# Designing a minibinder against a Lysinibacillus telephonicus phosphotransferase

Target, the phosphotransferase (possibly a single domain of it): MTFERGIYIITGIMASGKSTIAQMLAEQFEKGVHVRGDIFRKMIVKGNIDMTPDYSQSAVEQLKLRYKMAAKVAEMYYNAGFSVVIQDTYLGKEVISFLNEFESKPVYFITLNPSVESIINREQKRNKTGYTTWQVEPLYEVLINENPKIGLWIDS

Starting binder: MKIRFKEPDDYSEKVKEKAKEFEKLAEDSDEEEFIPLLIELAPFINKEFYERNKSNGEYSKFFRVR

All structures and binding outcomes here are computed predictions, not measurements.

## The target's helices and neighbouring strands

Should the binder edits Glu31Ser + Phe62Arg be avoided?

Prediction: Yes, binding drops, and the starting binder remains the parent sequence. Glu31, in the binder's second helix, rests against the target's Met24, while Phe62, in the third, covers the target's Leu99 and Asn100. The edited binder cannot be placed reliably. Serine may be too short, or arginine too polar for a partly oily patch.

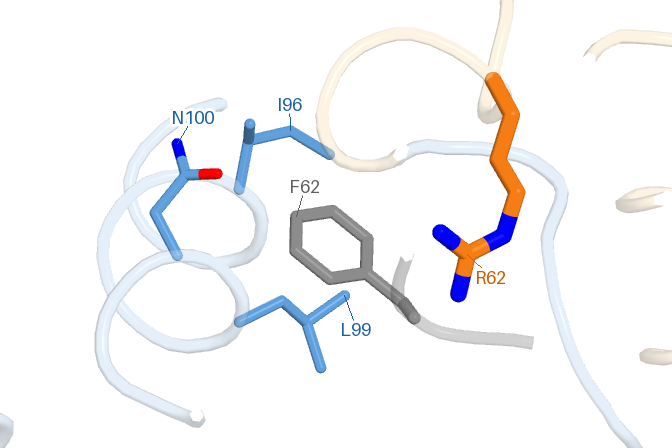
Phe62Arg, laid onto the earlier design's pose, near the target's Ile96, Leu99 and Asn100, with the old side chain gray, the new one orange and target residues blue. Here and below, any dashes link polar atoms that lie close in one sampled model; the text goes by what most predictions agree on, which may be fewer bonds.

Relative to the parent sequence, would Lys2Phe + Leu38His + Lys61Tyr raise or lower binding?

Prediction: Lower it sharply, most likely. In the parent sequence, Lys2 only grazes the target's Asp155, Leu38 meets its Ile154, and Lys61 hydrogen-bonds to its Asn100 and, through the backbone, Lys105. No dependable complex emerges after the edits. Polar histidine may suit Ile154 poorly, and tyrosine may not reproduce lysine's bond.

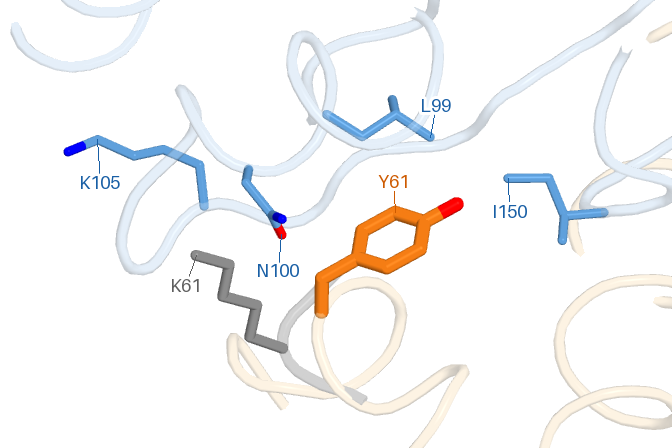
Lys61Tyr near the target's Leu99, Asn100, Lys105 and Ile150.

Evaluate Glu7Trp + Ile39Tyr + Ala42Ile: better binder, worse binder, or equivalent?

Prediction: Much worse binder. The binder's Glu7 has no lasting contact, but Ile39 nestles among the target's Phe3, Leu25, Gln28 and Phe29, and Ala42 lies against its Tyr108. The new binding geometry is uncertain. Enlarging two residues on the same helix face plausibly crowds the interface.

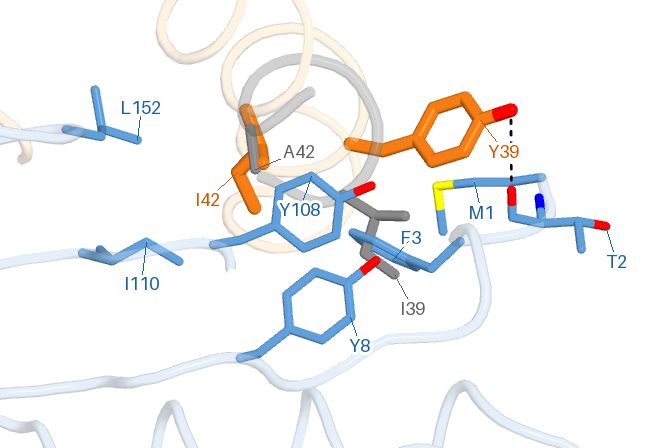
Ile39Tyr + Ala42Ile near the target's Phe3, Tyr8, Tyr108, Ile110 and Leu152.

Should Met1Tyr + Phe49Leu be avoided?

Prediction: Yes, binding drops steeply. The binder's Met1 touches the target's Ile21, and Phe49, in the second helix, spreads over the target's loop from Lys149 to Gly151. With the edits, the binder finds no clear position. Leucine may cover less of that loop, or a rigid tyrosine may fit less easily than flexible methionine.

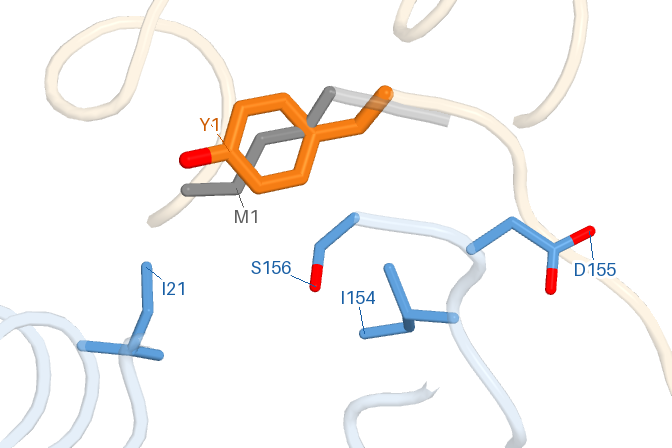
Met1Tyr near the target's Ile21, Ile154, Asp155 and Ser156.

Would Lys2Glu + Leu38Ile + Lys61Arg be expected to raise or lower binding?

Prediction: Lower it greatly, even though two edits look conservative. The new contacts cannot be read with confidence. Glutamate could repel the target's Asp155, isoleucine branches closer to the backbone and may meet its Ile154 differently, and arginine could alter the bond to its Asn100.

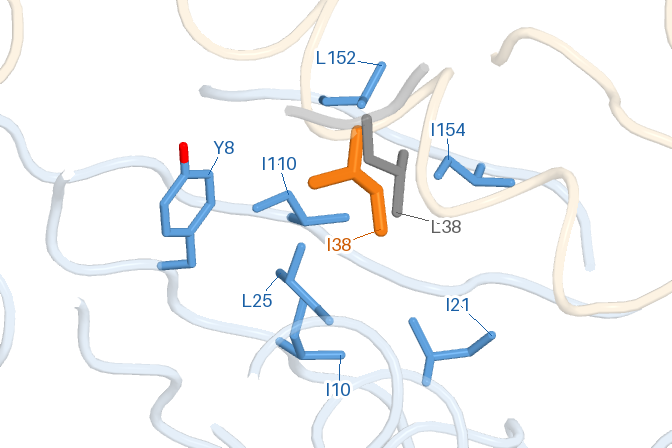
Leu38Ile near the target's Ile21, Leu25, Ile110, Leu152 and Ile154.

Is Pro36Tyr + Ile39Phe + Tyr59Lys a better, worse or equivalent binder?

Prediction: Far worse. The binder's Pro36 skims the target's Phe3 and Gln28, beside the pocket holding Ile39, and Tyr59 covers the target's Ile96 and Ile150. The design has no trustworthy placement. Both designs with a ring at binder position 39 fare badly, hinting at limited room, although trading Tyr59 for a charge could also be responsible here.

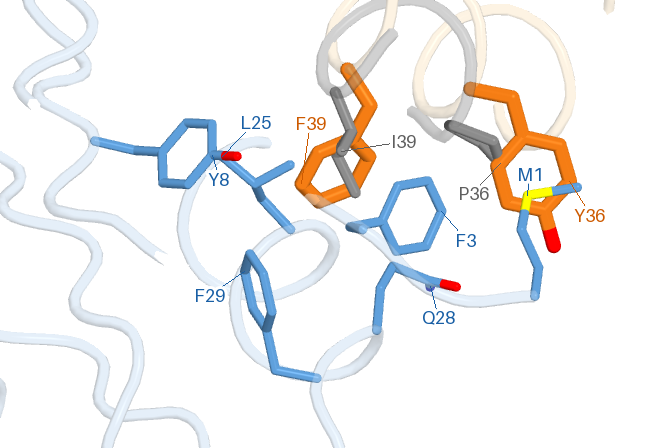
Ile39Phe + Pro36Tyr near the target's Phe3, Tyr8, Leu25, Gln28 and Phe29.

Should Phe5Ala + Lys6Ala + Phe62Leu be avoided?

Prediction: Yes, binding falls a long way. Phe5 and Lys6, in the binder's N-terminal loop, lie on the target's strand residues Leu152 and Trp153. How the edited binder sits is unresolved. Two alanines probably strip away much of that cover, and the effect of shrinking Phe62 beside the target's Leu99 cannot be separated out.

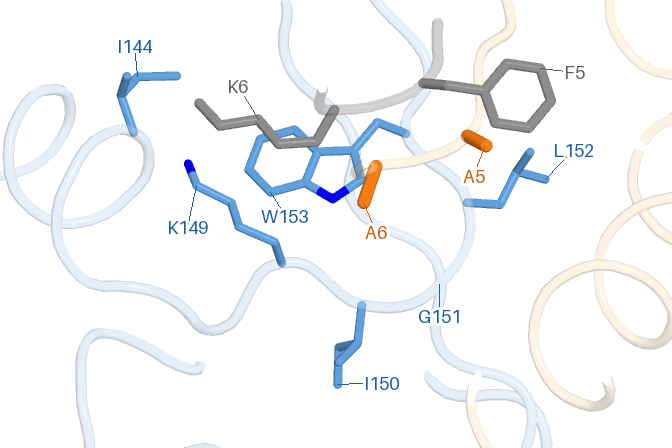
Lys6Ala + Phe5Ala near the target's Lys149, Ile150, Gly151, Leu152 and Trp153.

## The central sheet and its surroundings

Relative to the parent sequence, would Asn46Asp raise or lower binding?

Prediction: Neither; binding likely stays about the same, and the edit is not kept. Asn46, in the binder's second helix, hydrogen-bonds to the backbone of the target's Val107 and touches its Tyr108. Aspartate has a similar shape but no amide to donate a bond, and retains only the Tyr108 contact. Elsewhere, the binder's Glu58 picks up the target's Ile96 and Asn100, while Phe63 leaves its Ile150. The Val107 bond appears dispensable.

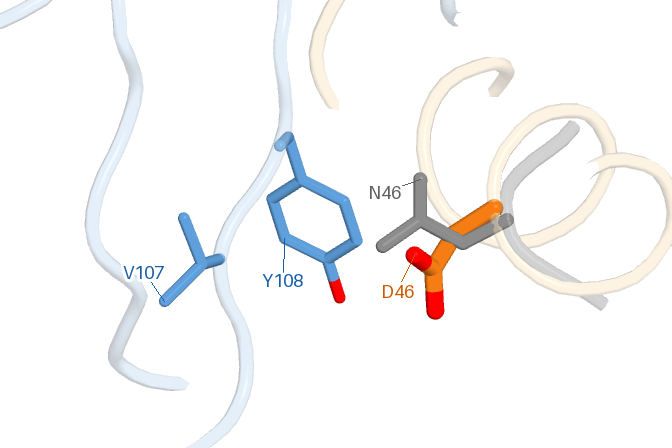
Asn46Asp beside the target's Val107 and Tyr108.

Evaluate Ile35Leu + Phe49Ser + Tyr59Ser: better, worse, or equivalent?

Prediction: Much worse binder. The binder's Ile35 fits against Met24, Leu25 and Gln28 on a target helix, while Phe49 and Tyr59 both reach the target's Ile150. No convincing arrangement is found for this design. Replacing both rings with small, polar serines probably uncovers that patch, though leucine's different shape may also matter.

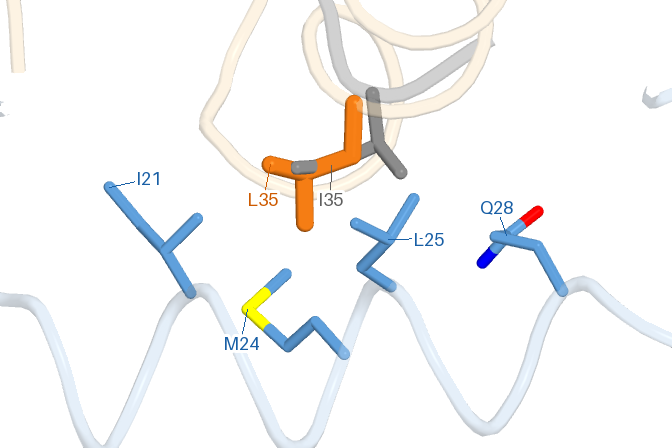
Ile35Leu near the target's Ile21, Met24, Leu25 and Gln28.

Should Lys2Val + Leu41Asn + Phe63Leu be avoided?

Prediction: Yes, binding weakens greatly. The binder's Lys2 is marginal, but Leu41 meets the target's Leu152 and Phe63 its Ile150. The edited complex is too uncertain to interpret. A polar asparagine facing leucine is a plausible cost, as is losing the ring at position 63.

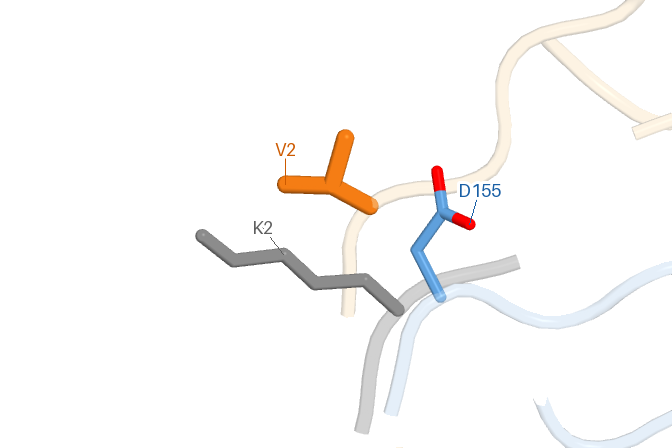
Lys2Val beside the target's Asp155.

Would Glu7Arg + Glu31Arg + Leu38Tyr raise or lower binding?

Prediction: Lower it substantially, most likely. The edits reverse two binder charges, one beside the target's Met24, and enlarge the residue facing its Ile154. Again the binder's position is unclear. Histidine, isoleucine and tyrosine at binder position 38 all appear in much weaker designs, suggesting that leucine's shape suits the site, but none is tested alone.

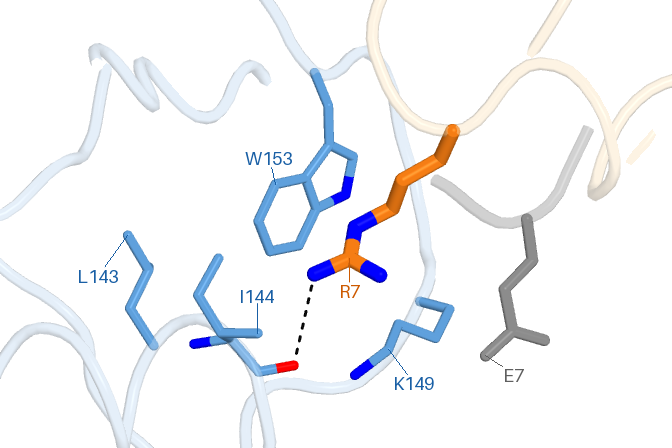
Glu7Arg near the target's Leu143, Ile144, Lys149 and Trp153.

Does Pro43Val give a better, worse or equivalent binder?

Prediction: Better binder, and it becomes the parent sequence. Pro43, in the binder's second helix, touches only the target's Tyr108, whereas valine also reaches Glu4 and Tyr8. The binder's Pro36 now engages the target's Phe3, Ile39 adds Tyr8, and Ala42 moves from Tyr108 to Ile110. Contacts from the binder's Met1 and Leu38 are lost.

Valine supplies a branched nonpolar surface for the two tyrosines, and restores a backbone amide hydrogen that proline lacks. Either could help the helix seat itself.

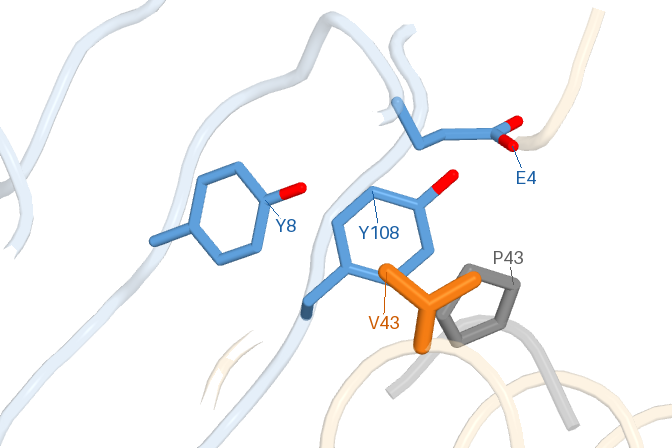
Pro43Val beside the target's Glu4, Tyr8 and Tyr108.

## The binder's terminal loops and flanking contacts

Should Pro8Phe be avoided?

Prediction: Not necessarily; it is about neutral, and the parent sequence stands. The binder's Pro8 makes no consistent contact, while phenylalanine lies against the target's Lys149 and Trp153, reasonable partners for a ring. The binder's Ala42 also gains the target's Leu152, but Lys6 loses its bond to the backbone of the target's Asn113. Added contact need not improve the prediction.

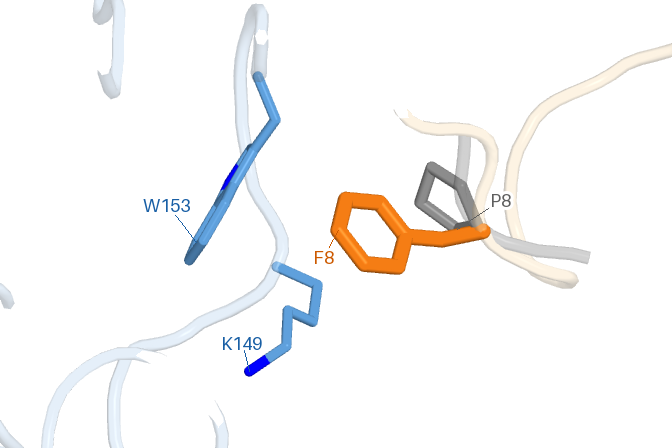
Pro8Phe beside the target's Lys149 and Trp153.

Relative to the parent sequence, would Ile3Ala + Arg4Tyr + Lys6Arg raise or lower binding?

Prediction: Lower it sharply. In the parent sequence, Ile3 covers the target's Ile154, Arg4 pairs with the backbone of its Asp155, and Lys6 hydrogen-bonds to its Asn113 and the backbone of Trp153. After the edits, Ala3 hardly reaches the target, and the backbone bonds pass to the binder's Lys2 and Tyr4, as though the loop slips by two residues.

Tyr4 also takes over a bond to the target's Asn113. Arg6 instead bonds to the backbone of the target's Ile144, close to its positively charged Lys149. Repulsion and lost nonpolar cover may outweigh the new contacts.

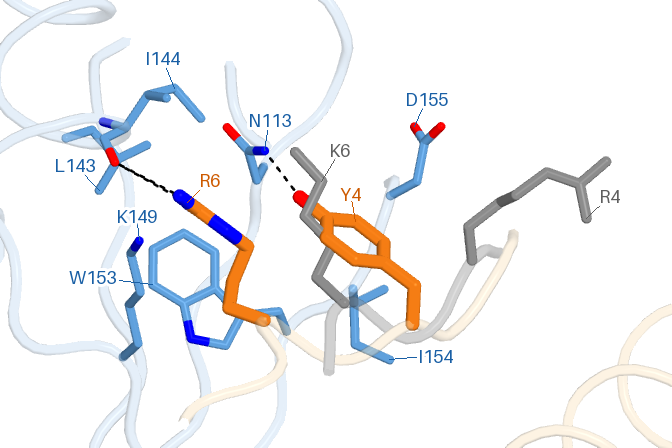
Lys6Arg + Arg4Tyr, with the old binder laid onto the new pose, near the target's Asn113, Ile144, Lys149, Trp153 and Asp155.

Evaluate Phe34Leu: better binder, worse binder, or equivalent?

Prediction: Roughly equivalent, so it is not adopted. Phe34, in the binder's second helix, by now only brushes the target's Ile154, and the smaller leucine makes no persistent contact. The N-terminal loop trades partners too, with the binder's Ile3 replacing Phe5 on the target's Leu152. The ring at position 34 seems to contribute little.

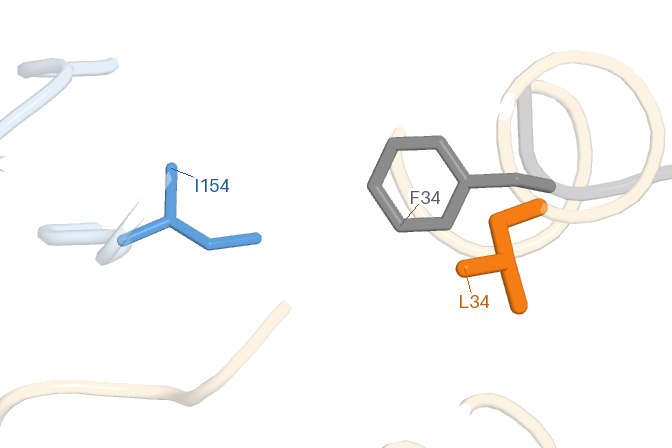
Phe34Leu near the target's Ile154.

Should Arg64Pro be avoided?

Prediction: Not necessarily; binding is about unchanged, as is the parent sequence. Arg64, in the binder's tail, touches the target's Ser104. Proline keeps that contact and adds the target's Lys105. This edge apparently needs neither arginine's charge nor its length.

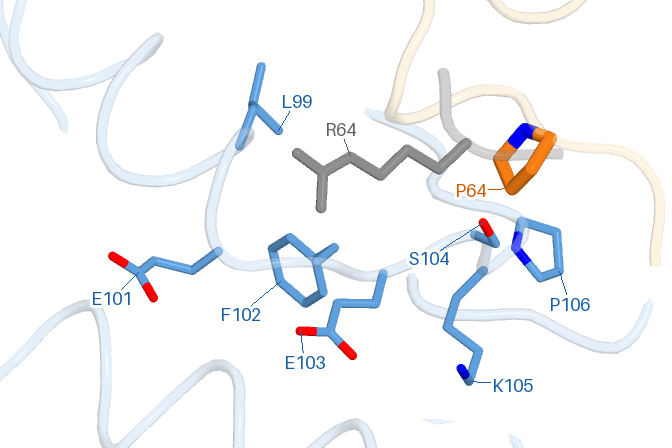
Arg64Pro near the target's Glu103, Ser104, Lys105 and Pro106.

Would Pro8Phe + Asp10Asn + Asn46Asp be expected to raise or lower binding?

Prediction: Raise it, most likely, and all three edits enter the parent sequence. The binder's Phe8 again meets the target's Lys149 and Trp153. Asp10 has no regular partner, but Asn10 hydrogen-bonds to the backbone of the target's Lys149. Asp46 stays on the target's Tyr108, giving up the bond that Asn46 makes in this parent to the target's Phe109 backbone. The binder's Leu38 regains the target's Ile154, while Lys6 loses some contact.

Pro8Phe and Asn46Asp are each neutral alone, the latter on an earlier parent. That points toward Asn10, whose amide can donate a bond that aspartate cannot, but the gain may need the combination.

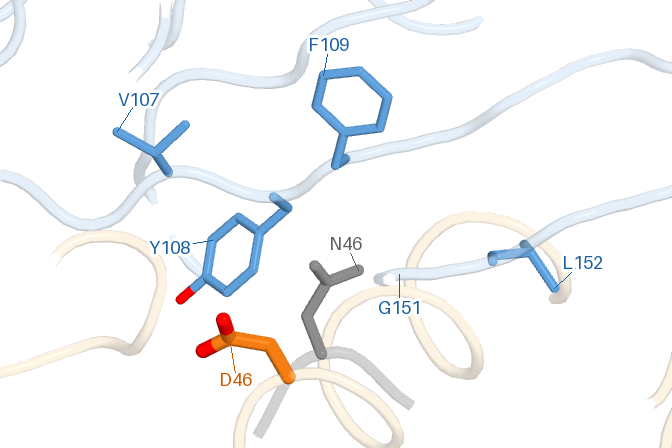
Asn46Asp near the target's Val107, Tyr108, Phe109, Gly151 and Leu152.

Is Pro36Ala + Phe62Ile a better, worse or equivalent binder?

Prediction: Better binder, and both edits are kept. The binder's Pro36 touches the target's Phe3 and Gln28, while alanine retains only Phe3. Phe62, which in this parent lies on the target's Ile96 and Leu99, gives way to an isoleucine bridging Ile96 and Ile150.

The contacts alone do not explain the gain. Alanine may steady the helix, or isoleucine may fit the oily patch more closely. Nonpolar character is no guarantee, since Phe62Leu appears in a much weaker design, alongside other edits.

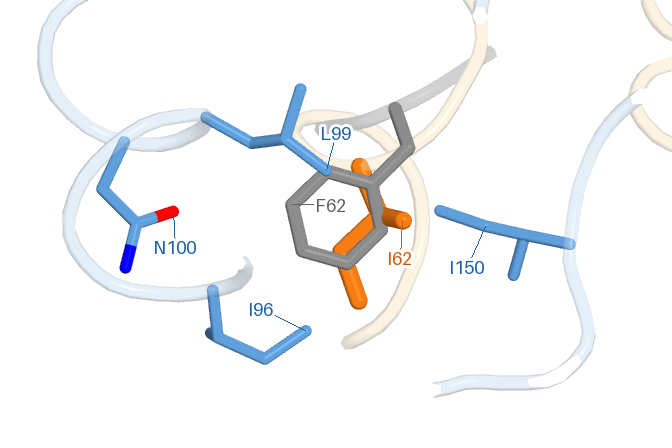
Phe62Ile near the target's Ile96, Leu99, Asn100 and Ile150.

## The whole interface

The best design carries Pro8Phe + Asp10Asn + Pro36Ala + Pro43Val + Asn46Asp + Phe62Ile. It is predicted to bind far better than the starting binder, and its interface is modelled with confidence.

Final binder: MKIRFKEFDNYSEKVKEKAKEFEKLAEDSDEEEFIALLIELAVFIDKEFYERNKSNGEYSKIFRVR

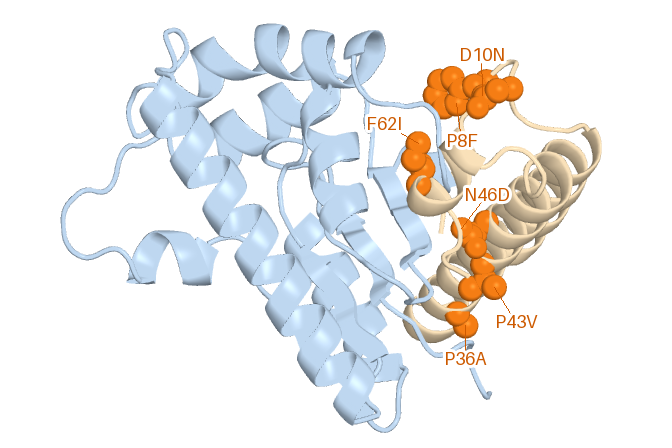
The whole final complex, with the target pale blue, the binder pale orange and side chains that differ from the start as orange spheres.

The predictions favor a compact, nonpolar face on the binder's second helix. Ile35 and Ile39 cover the target around Leu25, while Leu38, Leu41, Ala42 and Ile45 line its Ile110, Leu152 and Ile154. Valine at binder position 43, against the target's Tyr8 and Tyr108, is the only improvement traced to a single edit. Nearby, the binder's Lys47 forms a salt bridge with the target's Glu4.

They also favor an N-terminal loop that pairs with the backbone of the target's Trp153 and Asp155. Binder positions 3, 5 and 8 supply nonpolar cover, and Lys6, Asn10 and Tyr11 supply hydrogen bonds. In the third helix, nonpolar Ile62 and Phe63 cover the target's Ile96 and Ile150. Binder positions 34, 46 and 64 tolerate the edits tried.

The predictions disfavor rings at binder positions 38 and 39, added bulk at 42, small or polar replacements for nonpolar contacts, and arginine at 6 near the target's Lys149. These cautions come from designs with several edits, so each remains an inference.